# Exploring a nanobody interface with a PIN-family protein

The starting design is a nanobody (VHH) modelled against a putative PIN-family toxin component of a toxin-antitoxin system from unclassified Bacteroidota.

Target: MSVFRPRRFVLDTNVLISALLTPQGHSRQAFDKANRNGFLLHSEQTLAELEDVIHRERFDNYVTDAERARFLADVLAKSVFAAPSESVTACSDPDDDAFLELALAGEARFVVTGNLDDFPPSPWRGVSILAPAAFLEADLET

Starting binder: QVQLVESGGGLVQAGGSLRLSCAASGSLSIVSIMGWYRQAPGKQRELVAAITTQGKTKYADSVKGRFTLSRDNAKNTVYLQMNSLKPEDTAVYYCNVDDKPDYWGQGTQVTVSS

Folding the sequences together gives this model.
């Protein structure tokens, strides 16, 4: 039966940071689409990475500490936590394997990343790996 | 593998309240999403409300502020409190568990008379 159901989504750290920094960009639109259609996923590892990256000094000219805190609180409020149990070695940057591990543990159908070249070919083990623009066009009902 | 038992439907006058419950008789993952959907005659089934094991919720715009979904993880049961019911809420209400695979209840009729 084809009916809309809330889904679970993994958005990588760079997509989340871009959503904060560029309110009209494709990453922000992808963030909004995921939140309208379900729930974000995080693990302790991916949340720790977001907390580390969002506080880096290179962003000081673009966002205030209050904006960072508000965004983190918003992400936490919209996230379901999962604890990965399987190790994955599939990305050219090993730190990005954490997002695939999270997608498996959280049973996500989608991983959204601005850096497709780092990730294995899509689909990967039933997970669609998409850039933000492609995610905006994706049919979430299948 | 998972069976869903729905209860609490019935006939009620507009402005009244009903409480639906749905109990799952099996193991659910920590990331399972339970919820209620409804289908009126001649219409497509639509989301009413959904809830995660961690209490995060989504509601259809048409029910926000009138319906409240809650989940008891120890009993694998969700409850839909429906207040200020309108004739437009008349439908068969289906429980769903979005896990691997999806599970659907048989449905319970809710009829709101004017």
């Amino acid at each position: 039966m084809s009916v809309f159901r809330p889904r679970r989504f993994v958005l990588d750290t760079n997509v989340l940071i871009s959503a904060l920094l560029t309110p009209q960009g494709h990453s922000r639109q992808a963030f909004d689409k995921a939140n309208r259609n379900g729930f974000l996923l995080h693990s302790e590892q991916t949340l720790a990475e977001l907390e580390d990256v969002i506080h880096r000094e290179r962003f000081d000219n673009y966002v205030t500490d209050a904006e960072r805190a508000r965004f983190l609180a918003d992400v936490l409020a919209k996230s379901v936590f999962a604890a990965p149990s399987e190790s994955v070695t599939a990305c050219s940057d090993p730190d990005d394997d954490a997002f695939l591990e999270l997608a498996l543990a959280g049973e996500a159908r989608f991983v959204v990343t601005g850096n497709l070249d780092d990730f294995p070919p899509s689909p990967w083990r039933g997970v669609s790996i998409l850039a933000p623009a492609a995610f905006l066009e994706a049919d979430l009902e299948t | 593998q998972v069976q869903l038992v729905e209860s609490g439907g019935g006939l009620v006058q507009a402005g009244g309240s009903l409480r639906l419950s749905c109990a799952a008789s099996g193991s659910l993952s920590i990331v399972s999403i339970m919820g209620w959907y409804r289908q009126a005659p001649g219409k497509q089934r639509e989301l009413v409300a959904a809830i995660t094991t961690q209490g995060k919720t989504k509601y259809a715009d048409s029910v926000k502020g009138r319906f409240t979904l809650s989940r008891d993880n120890a009993k694998n049961t969700v409850y839909l409190q429906m207040n200020s019911l309108k004739p437009e809420d008349t439908a068969v209400y289906y429980c769903n568990v979005d896990d691997k695979p999806d599970y659907w209840g048989q449905g319970t009729q809710v009829t709101v008379s004017s």

Numbering is sequential along each chain, not by an antibody scheme. The binder's framework cradles the target's N-terminal loop, from Val3 to Pro6. CDR1 rests against target Arg8, CDR2 lies across target Phe39 and Val80, and CDR3 meets target Arg5, Arg7 and Glu107.

All structures and binding changes here are predictions, not measurements. Each mutant is built on and compared with the reference, the best design so far.

## 1. Thr57Asn + Pro101Asp + Asp102Asn

What happens when one CDR2 and two CDR3 residues change together?

Result: The mutant is a better predicted binder and becomes the reference. Binder Asn102 hydrogen-bonds to and rests against target Arg5, replacing a salt bridge, while binder Asp98 forms a new bridge to that arginine. Binder Asp99 no longer sits close to the like-charged target Glu107. Position 57 still only grazes target Phe39, and position 101 makes no lasting contact. Charges may be better arranged, but no single mutation can be credited.

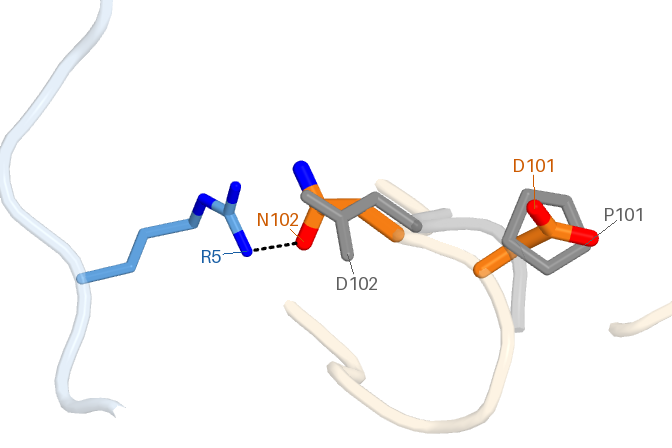
Asp102Asn and Pro101Asp near target Arg5, with old side chains gray, new ones orange and target residues blue. In every panel, a dashed line is a polar contact in that particular model; the text follows the consensus of the predictions, so the two can differ.

## 2. Thr53Ser

Does removing a methyl group in CDR2 matter?

Result: The mutation is computed to be favorable and is carried forward. Neither threonine nor serine steadily touches the target, so direct contacts do not explain this. Binder Lys56 gains a hydrogen bond to the backbone of target Leu76, perhaps through a small loop adjustment.

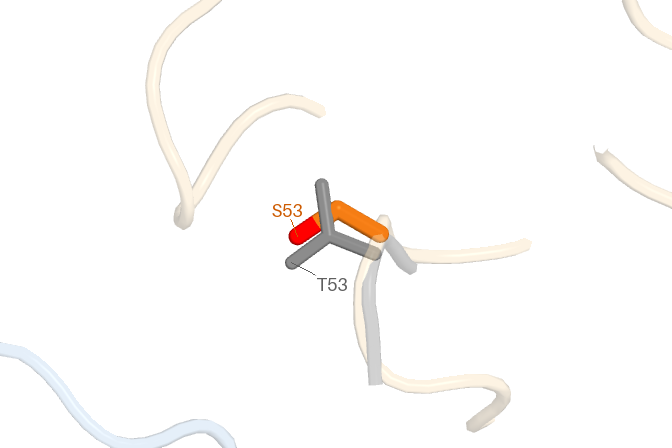
Thr53Ser, with no target residue near enough to draw.

## 3. Val31Leu

How does a longer hydrophobic side chain fare in CDR1?

Result: It is predicted to diminish binding greatly and is discarded. Valine nestles against target Arg8, Ala82 and Gly106. Leucine keeps the backbone hydrogen bond to Arg8 but packs against Gly106 and Glu107. Binder Ile33 loses target Arg8, and binder Lys56 loses its hydrogen bonds, although binder Tyr37 gains one to the target's Phe4 backbone. The extra length probably disturbs a close fit.

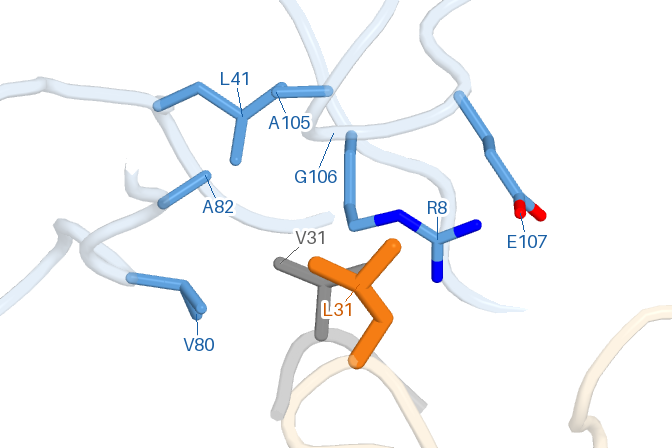
Val31Leu among target Arg8, Ala82, Gly106 and Glu107.

## 4. Asp98Ser

What if this CDR3 acid becomes small and neutral?

Result: The mutant is far less likely to bind, by the model, so the reference stands. Aspartate forms salt bridges with target Arg5 and Arg8, whereas serine keeps only the backbone hydrogen bond to Arg8. New contacts, from binder Ile33 to target Pro6 and from binder Asp99 to target Arg8, apparently cannot replace the charge pairing.

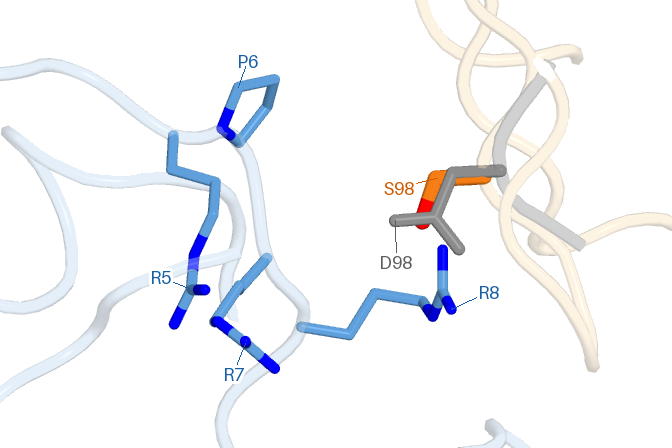
Asp98Ser beside target Arg5 and Arg8.

## 5. Thr52Asp + Lys56Arg + Asn102Gly

What follows from two CDR2 substitutions and a glycine in CDR3?

Result: The combination is computed to be strongly unfavorable and is dropped. No reliable binding arrangement emerges. In the reference, binder Thr52 lies against target Phe39 and Val80, binder Lys56 bonds to the backbone of target Leu76 and Ser79, and binder Asn102 holds target Arg5. A charge against that hydrophobic patch could be costly, but the mutations cannot be separated.

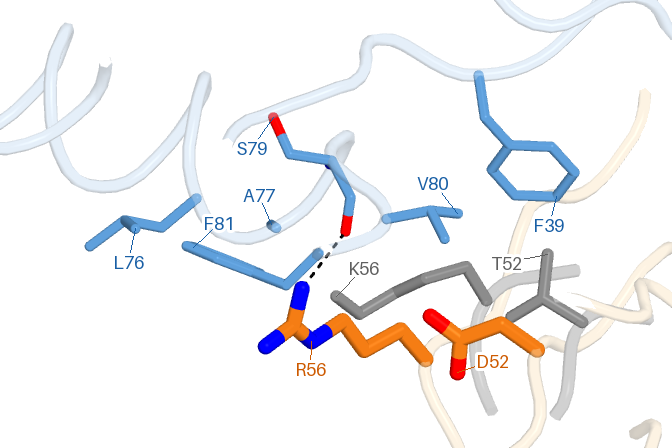
Lys56Arg and Thr52Asp near target Phe39, Leu76, Ser79 and Val80.

## 6. Asp98Thr

How does a branched, neutral residue compare with aspartate?

Result: This is a much poorer predicted binder, and Asp98 stays. Threonine hydrogen-bonds to target Arg5 and keeps the backbone bond to target Arg8, but the salt bridges vanish and binder Ile33 slips off Arg8. Together with serine, this suggests that the arginines call for negative charge rather than polarity alone.

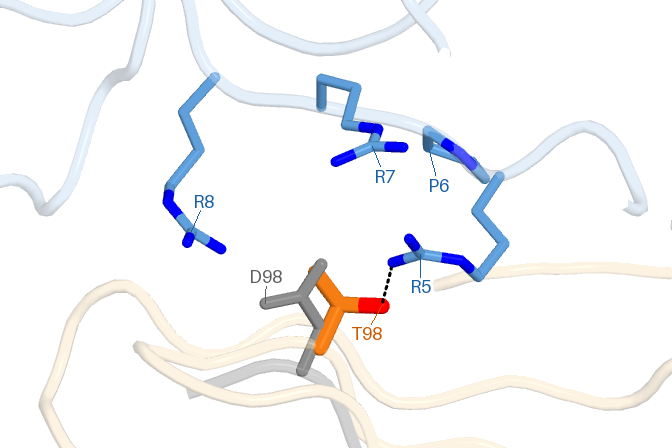
Asp98Thr beside target Arg5 and Arg8.

## 7. Ile33Lys + Thr52Ser + Asn96Thr

What does one change in each CDR do?

Result: The set is predicted to diminish binding sharply and is not kept. The nanobody docks differently. Binder positions 33 and 52 leave target Phe39 and merely brush target Asp118 and Asp93, respectively, while position 96 loses its faint contact with target Arg5. Lysine may be repelled by target Arg8, though it is not tested alone.

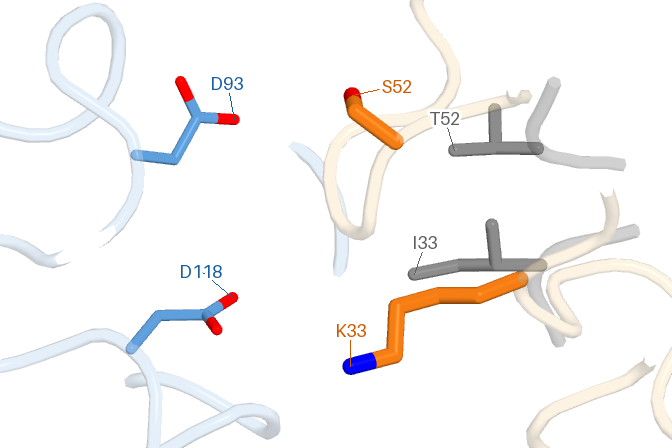
Ile33Lys and Thr52Ser near target Asp93 and Asp118, with the old binder overlaid on the new pose.

## 8. Lys58Asp

What is the effect of reversing a CDR2 charge?

Result: By the model, binding becomes much less likely, and Lys58 is retained. Lysine hydrogen-bonds to the backbone of target Asn35 and Gly38 and lies along Gly38 and Phe39. Aspartate, short and unable to donate such bonds, makes no stable contact. The binder shifts, its Val31 losing packing against target Arg8 and Gly106, and its Tyr37 against target Arg5.

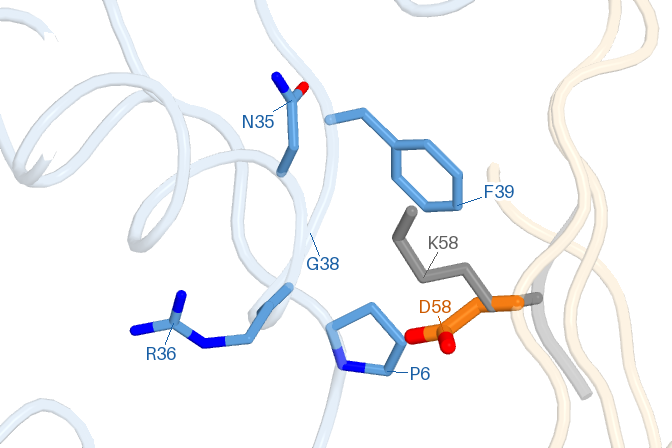
Lys58Asp near target Asn35, Gly38 and Phe39.

## 9. Ile33Phe

How does an aromatic ring fare at this CDR1 position?

Result: The mutation is computed to be highly unfavorable, leaving the reference unchanged. Phenylalanine keeps isoleucine's contacts with target Arg8 and Phe39 and adds Pro6 and Arg7. However, binder Asp98 loses its bridge to target Arg5, and binder Arg45 and Ala50 lose target Val3 and Pro6, respectively. The ring seems to gain contacts at its neighbors' expense.

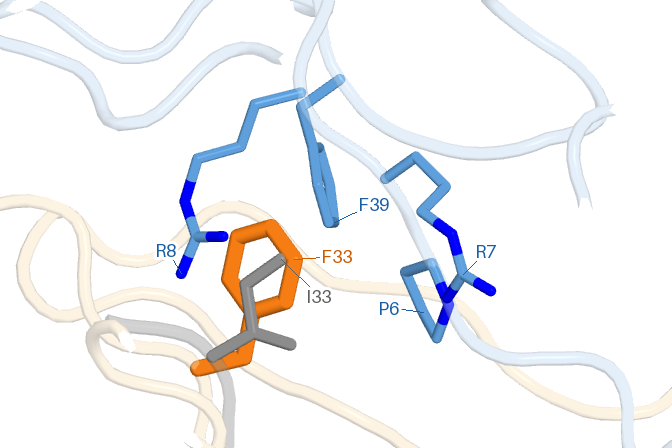
Ile33Phe among target Pro6, Arg7, Arg8 and Phe39.

## 10. Ile33Val

What about a side chain one carbon smaller?

Result: The mutant is a poorer predicted binder and is set aside. Valine still touches target Phe39 but no longer Arg8, and binder Ala50 loses target Pro6. Isoleucine's extra carbon probably helps fill the space.

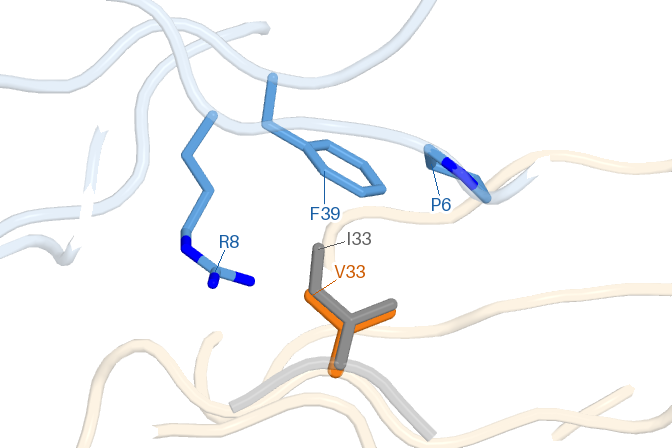
Ile33Val near target Pro6, Arg8 and Phe39.

## 11. Ile33Leu + Ala50Gly + Asn102Ala

What happens when isoleucine's isomer comes with two smaller residues?

Result: Predicted binding diminishes steeply, so none is adopted. The model cannot place the binder with confidence. The mutations reshape the side chain against target Arg8 and Phe39, remove the methyl against target Pro6 and delete the amide that bonds to target Arg5. Any of these could contribute.

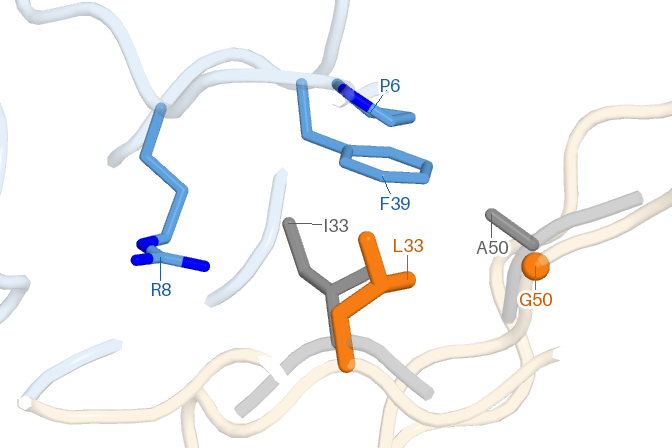
Ile33Leu and Ala50Gly near target Pro6, Arg8 and Phe39.

## 12. Lys58Thr

How does a short, neutral residue compare with this lysine?

Result: The change is computed to be unfavorable, and the reference holds. Threonine only skims target Pro6 and Phe39, giving up the bonds to the Asn35 and Gly38 backbone. Lysine's reach and amino group seem to matter, and the larger penalty for aspartate may reflect its negative charge.

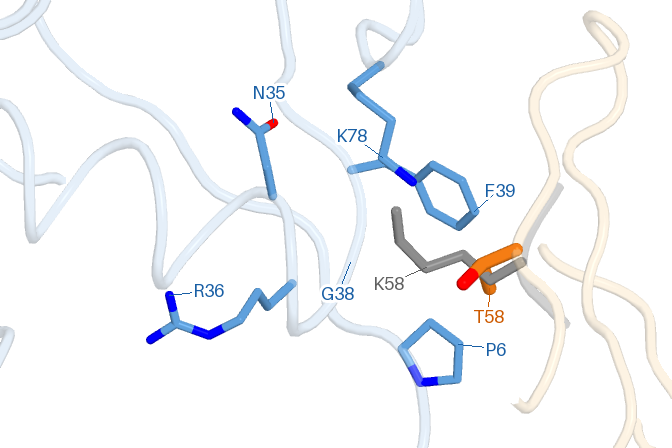
Lys58Thr near target Pro6, Asn35, Gly38 and Phe39.

## 13. Ile33Ser

What does a small polar residue do in place of isoleucine?

Result: It gives a far poorer predicted binder and is rejected. No dependable complex is found. Serine presumably offers too little nonpolar surface for target Phe39 and the stem of Arg8, extending the trend seen with valine.

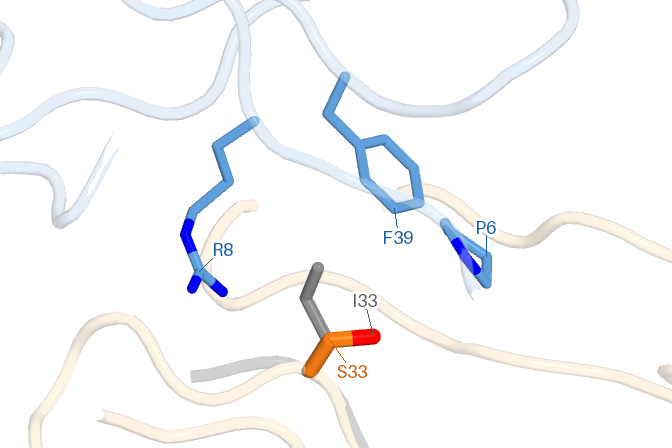
Ile33Ser near target Pro6, Arg8 and Phe39, with the mutant overlaid on the earlier pose.

## 14. Asp99Thr

What happens when this CDR3 acid turns neutral?

Result: The mutation is predicted to boost binding, making this mutant the reference. Aspartate lightly touches target Arg8 and Glu107, and threonine only Glu107. Binder Ser29 now hydrogen-bonds to that glutamate, and binder Val31 packs against it. Removing a nearby negative charge may let Glu107 settle against CDR1.

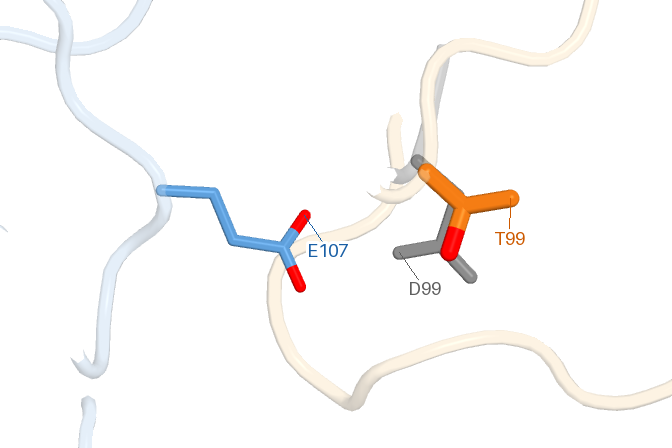
Asp99Thr beside target Glu107.

## 15. Val31Ile + Asp98Arg + Thr99Val

What comes of a larger CDR1 residue, a charge reversal and a lost hydroxyl?

Result: The mutant is much less likely to bind, by the model, and is not kept. Its placement is too uncertain to assign contacts. Binder Arg98 would face target Arg5 and Arg8, suggesting repulsion, while binder Ile31 might crowd valine's niche. Binder Thr99 has only a light contact to lose. Individual effects remain unresolved.

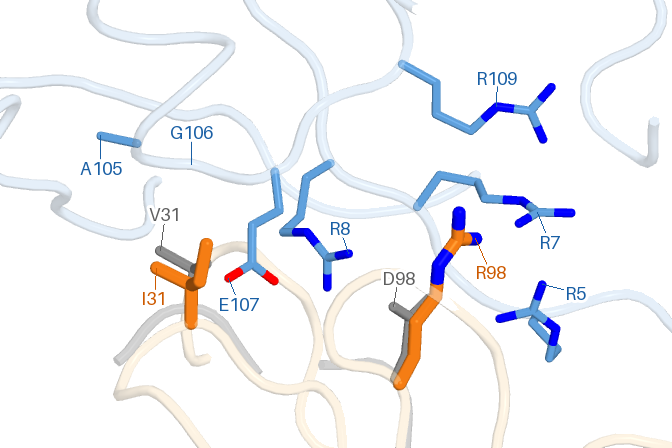
Val31Ile and Asp98Arg near target Arg5, Arg8 and Glu107, with the mutant overlaid on the earlier pose.

## The resulting design

Mutant 14 is the best overall, carrying Thr53Ser + Thr57Asn + Asp99Thr + Pro101Asp + Asp102Asn. It is a far better predicted binder than the starting design, and its interface is modelled with confidence.

Final binder: QVQLVESGGGLVQAGGSLRLSCAASGSLSIVSIMGWYRQAPGKQRELVAAITSQGKNKYADSVKGRFTLSRDNAKNTVYLQMNSLKPEDTAVYYCNVDTKDNYWGQGTQVTVSS

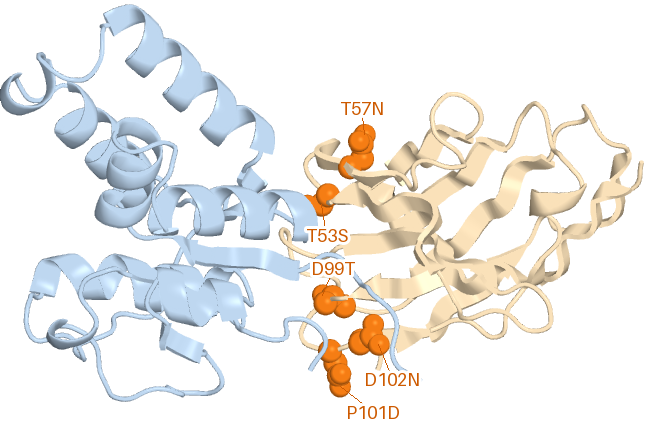
The whole final complex, with the target pale blue, the binder pale orange and side chains that differ from the start as orange spheres.

## What this target wants

The predictions favor an acid at binder position 98, facing target Arg5 and Arg8, and neutral threonine at 99, near target Glu107. They favor closely fitted hydrophobic residues in CDR1: compact valine at 31, and isoleucine at 33 against target Arg8 and Phe39. Position 58 is best served by lysine, which reaches the target's Asn35 and Gly38 backbone, and serine is preferred to threonine at 53.

Binder Thr52, Gln54 and Lys56 along the target's Ser79–Phe81 strand, Asn102 on target Arg5 and the framework around the target's N-terminal loop complete the interface, though none is tested alone.

The predictions argue against neutralizing binder position 98, lengthening 31, shortening 58 or making it acidic, and either shrinking 33 or giving it a bulky ring.